# A minibinder against a Bacteroidota flavin reductase-like protein

The most distinctive residue of this site was a phenylalanine, a large nonpolar ring in a lysine-rich loop. It belonged to our target, a flavin reductase-like domain-containing protein from Bacteroidota. Every structure and binding verdict here came from prediction rather than measurement.

The target sequence: MKRPWNIISPPVYSLLTYDEQGKVNMNICTYVSAVSMKPKMYSIAIDYTTKTYKNLEKSSKVVLQLLSASNLKVIRKLGKISGKLFDKDRYLNSYNLLQSWKDYNVLKDTCALIELEKKSVVNNHGDHAIFFFDVTGFKTISEKNVLSFQDLVDNRIIL

The starting minibinder, 82 residues long: LSVDDLDPDFRRRIDALAAEYQRRIGVRSITYRYFRYPAGWPVVLFEVRGPSYDMDALIEFYDRLPDLQEPTPIYFFIELRQ

The predicted pose of the binder on its target:
Amino acid sequence: MKRPWNIISPPVYSLLTYDEQGKVNMNICTYVSAVSMKPKMYSIAIDYTTKTYKNLEKSSKVVLQLLSASNLKVIRKLGKISGKLFDKDRYLNSYNLLQSWKDYNVLKDTCALIELEKKSVVNNHGDHAIFFFDVTGFKTISEKNVLSFQDLVDNRIIL
Amino acid sequence: LSVDDLDPDFRRRIDALAAEYQRRIGVRSITYRYFRYPAGWPVVLFEVRGPSYDMDALIEFYDRLPDLQEPTPIYFFIELRQ
Repeated sequence: MKRPWNIISPPVYSLLTYDEQGKVNMNICTYVSAVSMKPKMYSIAIDYTTKTYKNLEKSSKVVLQLLSASNLKVIRKLGKISGKLFDKDRYLNSYNLLQSWKDYNVLKDTCALIELEKKSVVNNHGDHAIFFFDVTGFKTISEKNVLSFQDLVDNRIIL
Repeated sequence: LSVDDLDPDFRRRIDALAAEYQRRIGVRSITYRYFRYPAGWPVVLFEVRGPSYDMDALIEFYDRLPDLQEPTPIYFFIELRQ
């Protein structure tokens, strides 16, 4: 039987960040909530141990990508191949998986792109920090085929 | 769990695939561990070691892992190491 927090099948996002060398990094995240209408704001919980967290220490501009089913193969590789030597930026570029949006190199075939600016961080004794962002731009691409948490389970990307 | 607990035929297929891709990726070694993830699912984690690697071959290696026709569902992970 599923634990309470695994019953709901939330949409799956990827948070695009850049490192200090300007290389793209992307994670998979589901702890995403819209938390204000005026201004439009999101909260995102991010694991302290991730490269995404480290990138956010140095940078405030990011893109939240609402993923589609078409993104499944890409995120499987980003989630299942690990290690400091795996160059996600090189992978994404070599396979022509990125497109330009504003000044960002974002995934192709997503459902939506949301430009965010970090405004504050709440740290706690849990394993995730909570980041708060203002929305500074967006593009809706497709309302269909939003990638769900259940899709990740069905495809053995997560347990 | 350890690799010694894997089905012998399945282990031979893993070893063959790993040996082929060690050459094609251009890495020093590919070894692997077999263990249970905290949620109970069996995992094969490949440890791919070398200072550099062929990206196309690495991605192809990952894409061929489903062809191993495991006796039970197994999650495959790859970790690149120095």

That phenylalanine was target F86. The binder's second helix lay against it and target K77, Y91 and Y95, while its third strand paired with the backbone of target K80 and S82. Each step made one replacement in the best design so far, the parent.

## Helix 2 and the loops flanking strand 3

We began with I59W, in helix 2, where the isoleucine rested against target K77, Y91 and Y95. From what the model said, it likely diminished binding greatly. No reliable bound arrangement emerged, perhaps because tryptophan was too large for the space.

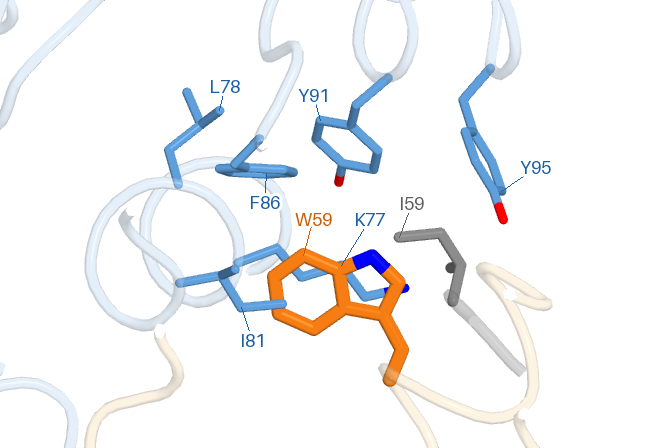
I59W near target K77, F86, Y91 and Y95, with the old side chain gray, the new one orange and target residues blue. Each close-up shows one of several predicted models, with close polar atoms joined by dashes; the text follows the consensus of the predictions, so the two can differ.

Next came P73I, at a loop proline that grazed target R156. Predicted target engagement fell far below the parent's. The model could not place this variant with confidence, and so faint a contact hardly explained the loss. Possibly the loop could not accommodate a side chain that branched right beside the backbone.

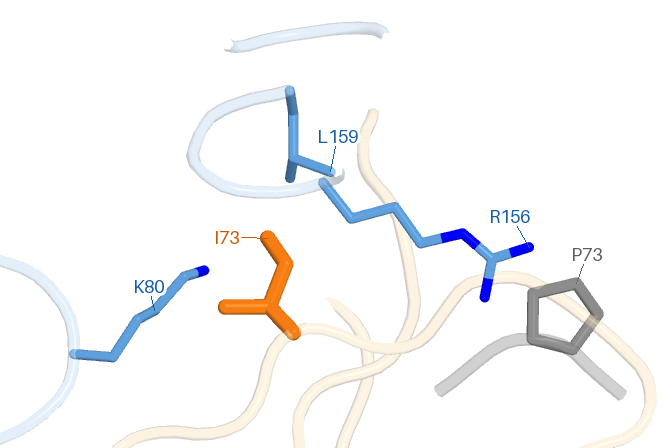
P73I laid onto the parent's pose, near target K80, R156 and L159.

Q82W changed the binder's C-terminal residue, which just brushed target L85. For this variant, computed affinity held about steady, and the parent stayed. The tryptophan did settle against L85, but a contact from a presumably mobile chain end may have been worth little.

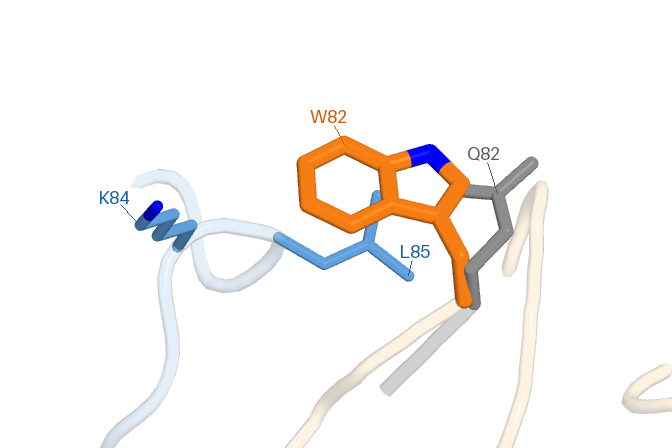
Q82W beside target K84 and L85.

Y62F removed the hydroxyl from a helix 2 ring lying against target R76, K77, K80 and I81. Looking at this replacement, the predicted verdict was strongly favorable, and it entered the parent. Phenylalanine kept the same neighbors, and binder F76 gained a backbone hydrogen bond to target K80. Lysine and arginine have long nonpolar stems, and a plain ring probably suited them better than one whose hydroxyl had to shed water.

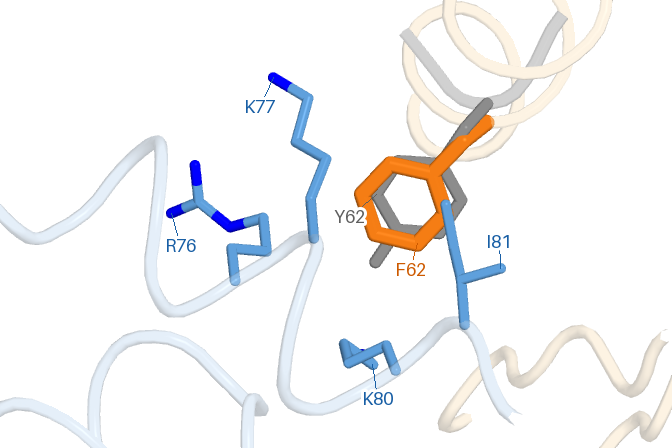
Y62F among target R76, K77, K80 and I81.

Earlier in that helix, D56W replaced an aspartate that hydrogen-bonded to target Y95. In summary, the prediction was a large setback. No dependable pose resulted. Tryptophan could not accept a hydrogen bond as aspartate did, and its bulk may also have interfered.

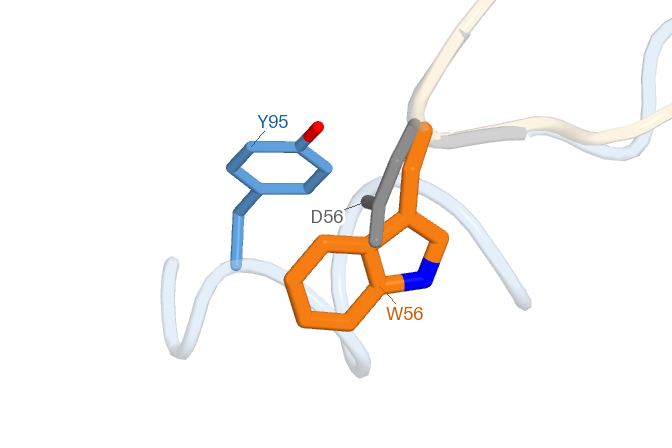
D56W laid onto the parent's pose, beside target Y95.

Next door, M55Y replaced a methionine nestled against target F86, R90 and Y91. According to the model, it likely weakened binding a great deal. Tyrosine kept those neighbors and hydrogen-bonded to the backbone of target D87 and Y91. Elsewhere, binder Y75 gained a bond to the backbone of target I158, while binder Y53 lost its bond to D87. The rigid ring plausibly disturbed the fit by more than the new bonds repaid.

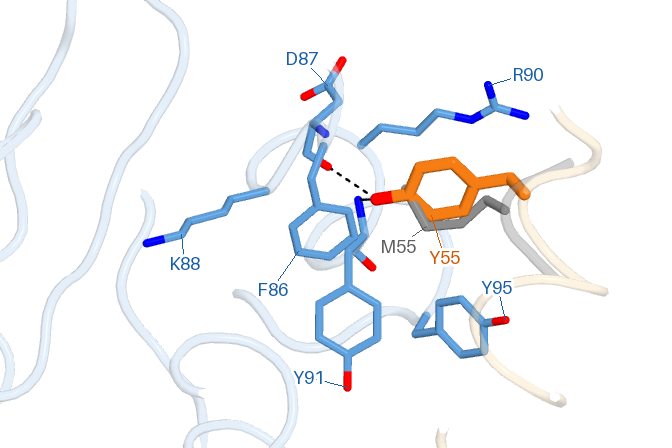
M55Y among target F86, D87, R90 and Y91.

## The sheet and its neighbors

On strand 1, Y37S replaced a tyrosine that leaned on L159, the last residue of the target chain. Modelled engagement improved relative to the parent, and the serine was carried forward. At this step it made no consistent target contact, so contacts did not explain the gain. Removing the ring may have eased crowding around the target's tail.

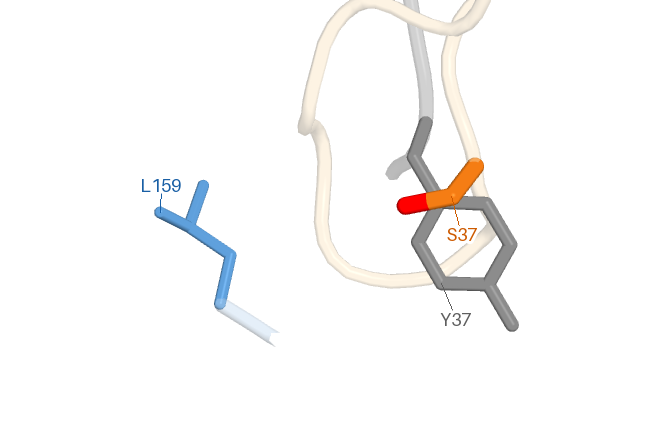
Y37S beside target L159.

I78E fell in strand 3, where the isoleucine lay against target I81 and its backbone paired with target K80 and S82. For this variant, predicted affinity declined sharply. The model found no convincing complex. Glutamate could in principle make the same backbone bonds, so the likelier trouble was burying a charge against nonpolar I81.

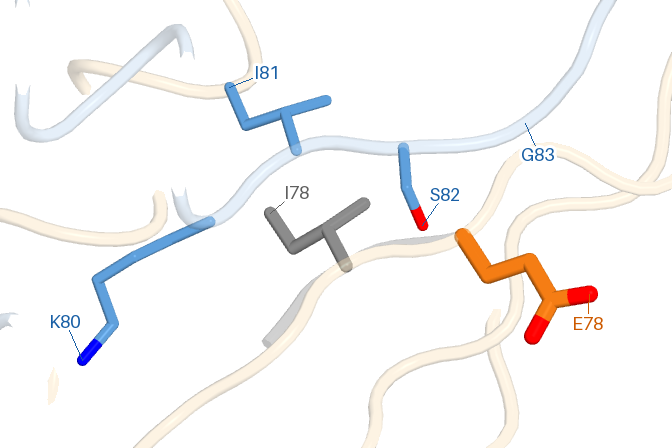
I78E laid onto the parent's pose, near target K80, I81 and S82.

I59Y returned to the helix 2 isoleucine that touched target K77, Y91 and Y95. Here the computed verdict was strongly unfavorable. Tyrosine kept those contacts and reached target I81 and F86, and binder L80 also met I81. However, binder M55 lost its hold on target F86 and Y91, and binder Y53 lost its bond to target D87. Together with I59W, this suggested that a large ring here displaced its neighbors.

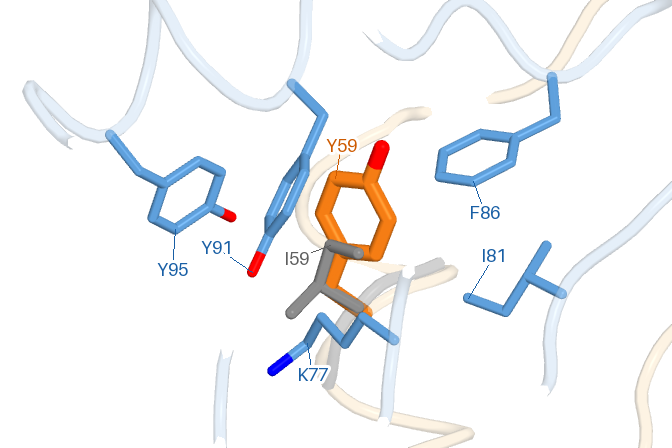
I59Y among target K77, I81, F86, Y91 and Y95.

P73Y revisited the loop proline, which in the current parent sat against target R156. In sum, the predicted change was neutral, and proline stayed. Tyrosine only skimmed R156. Apparently neither that contact nor proline itself was essential, which fitted the idea that isoleucine's shape had been the problem, although the two steps had different parents.

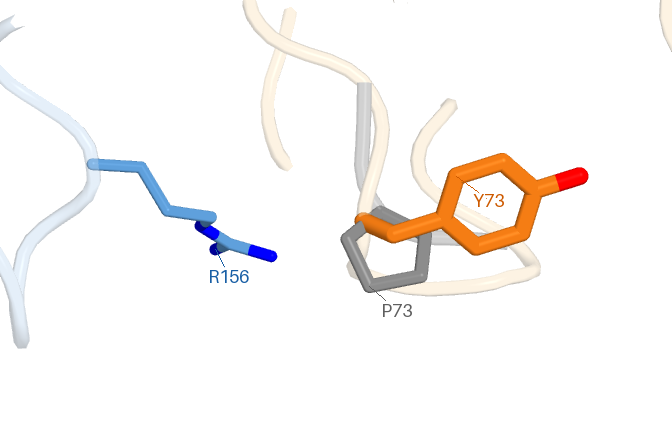
P73Y beside target R156.

On strand 2, W41K replaced a tryptophan that scarcely reached target L159. From what the model said, it likely enhanced binding, and lysine joined the parent. The new side chain lay against L159. Its flexible stem probably fitted the leucine more easily, and its charge might have suited the carboxylate ending that chain, though no such salt bridge was seen.

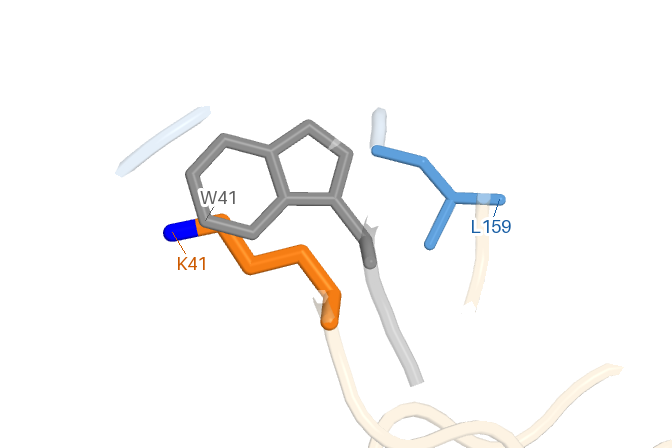
W41K beside target L159.

## Around the target's F86 loop

L80S changed a strand 3 leucine that paired backbones with target S82 and pressed against target L85 and F86. Predicted engagement was greatly reduced relative to the parent. No trustworthy pose remained. Serine was presumably too small and polar to cover those nonpolar side chains, and backbone pairing alone seemed insufficient.

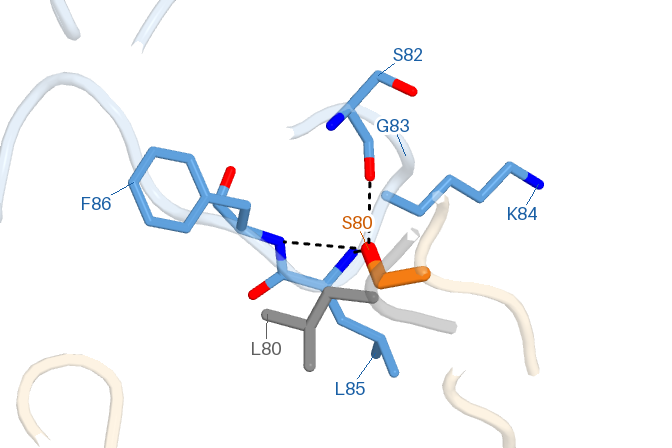
L80S near target S82, L85 and F86.

M55I took us back to the helix 2 methionine beside target F86, R90 and Y91. For this variant, expected affinity stayed roughly level, and methionine was retained. Isoleucine touched R90 and Y91 but no longer F86, suggesting that a medium-sized aliphatic side chain sufficed even without that contact.

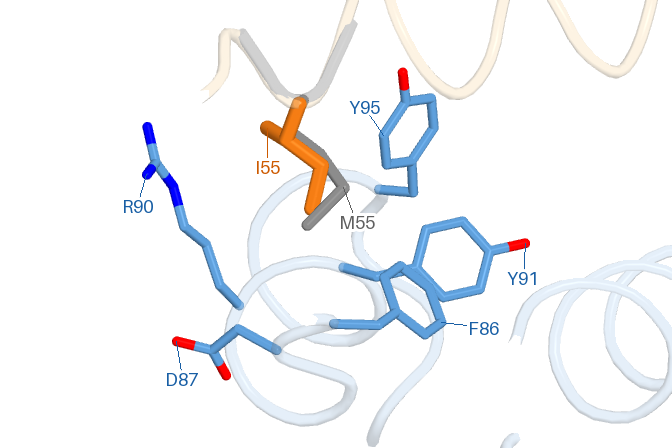
M55I near target F86, R90 and Y91.

M55F replaced the same methionine, with the same target neighbors. Looking at this one, the modelled verdict was heavily unfavorable. Phenylalanine touched target R90 and Y91, binder I59 picked up target F86, and binder D56 lost its hydrogen bond to target Y95. Since isoleucine had given up F86 harmlessly, the likelier cause was aromatic bulk shifting the helix. Both rings tried here had cost a neighbor a hydrogen bond.

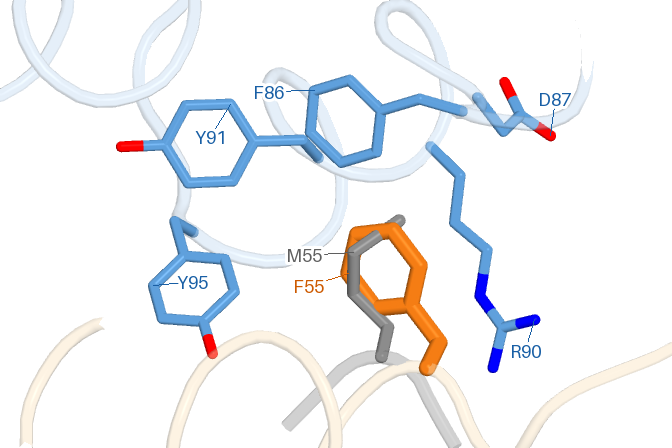
M55F near target F86, R90, Y91 and Y95.

On strand 3, E79T replaced a glutamate in marginal contact with target S82 and G83. The prediction amounted to a neutral change, so the parent stood. Threonine formed a hydrogen bond to S82, which may simply have replaced an equally good one to water.

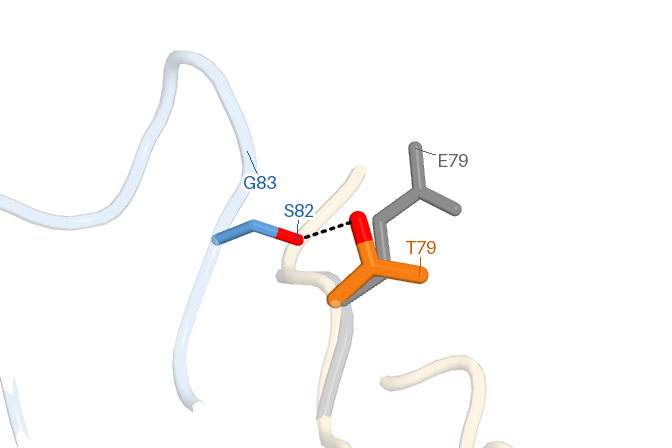
E79T beside target S82 and G83.

## Helix 2 beside target R76 and K80

P66Q replaced a helix 2 proline that lightly touched target R76. By the model's account, it likely strengthened binding, and it was kept. Glutamine lay along R76 and hydrogen-bonded to target K80. Binder Q69 also gained a hydrogen bond to K80, along with packing and a backbone hydrogen bond to target R156. Proline lacks the amide hydrogen that a helix uses, so a more relaxed backbone may have contributed alongside the new side chain.

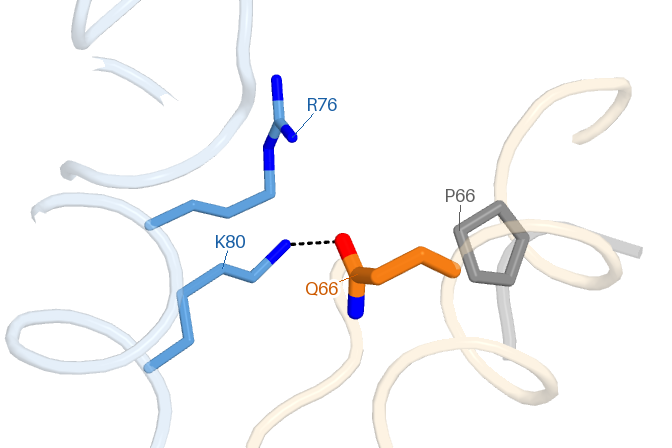
P66Q beside target R76 and K80.

## The whole interface

The best design overall carried Y37S+W41K+Y62F+P66Q and was predicted to bind far better than the start, with a confidently modelled interface.

Its sequence: LSVDDLDPDFRRRIDALAAEYQRRIGVRSITYRYFRSPAGKPVVLFEVRGPSYDMDALIEFFDRLQDLQEPTPIYFFIELRQ

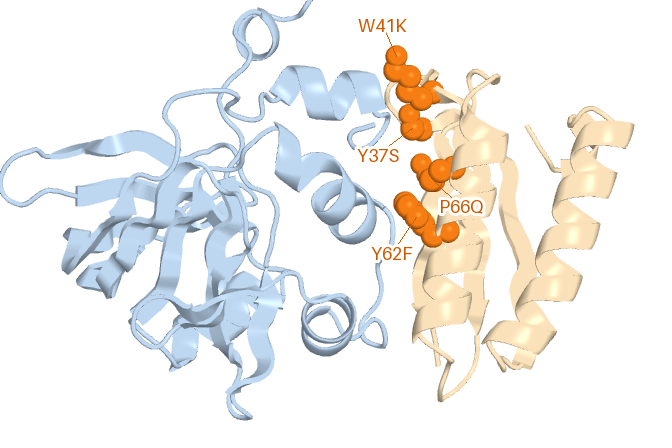
The final complex, with the target pale blue, the binder pale orange and the side chains of Y37S+W41K+Y62F+P66Q as orange spheres.

So what did this target want from a binder? The predictions favored a strand paired with the backbone of target K80 and S82, with nonpolar binder I78 and L80 covering target I81, L85 and F86. On helix 2, they favored methionine or isoleucine at 55, a hydrogen-bonding aspartate at 56, isoleucine at 59, phenylalanine at 62 and a glutamine at 66 that could reach target K80. Near target L159, they preferred a small serine at binder position 37 and a flexible lysine at 41 to large rings.

They disfavored aromatic bulk at binder positions 55, 56 and 59, isoleucine at 73, a negative charge at 78 and a small polar residue at 80. Added contacts alone did not ensure better predicted binding, especially when the neighboring residues lost theirs.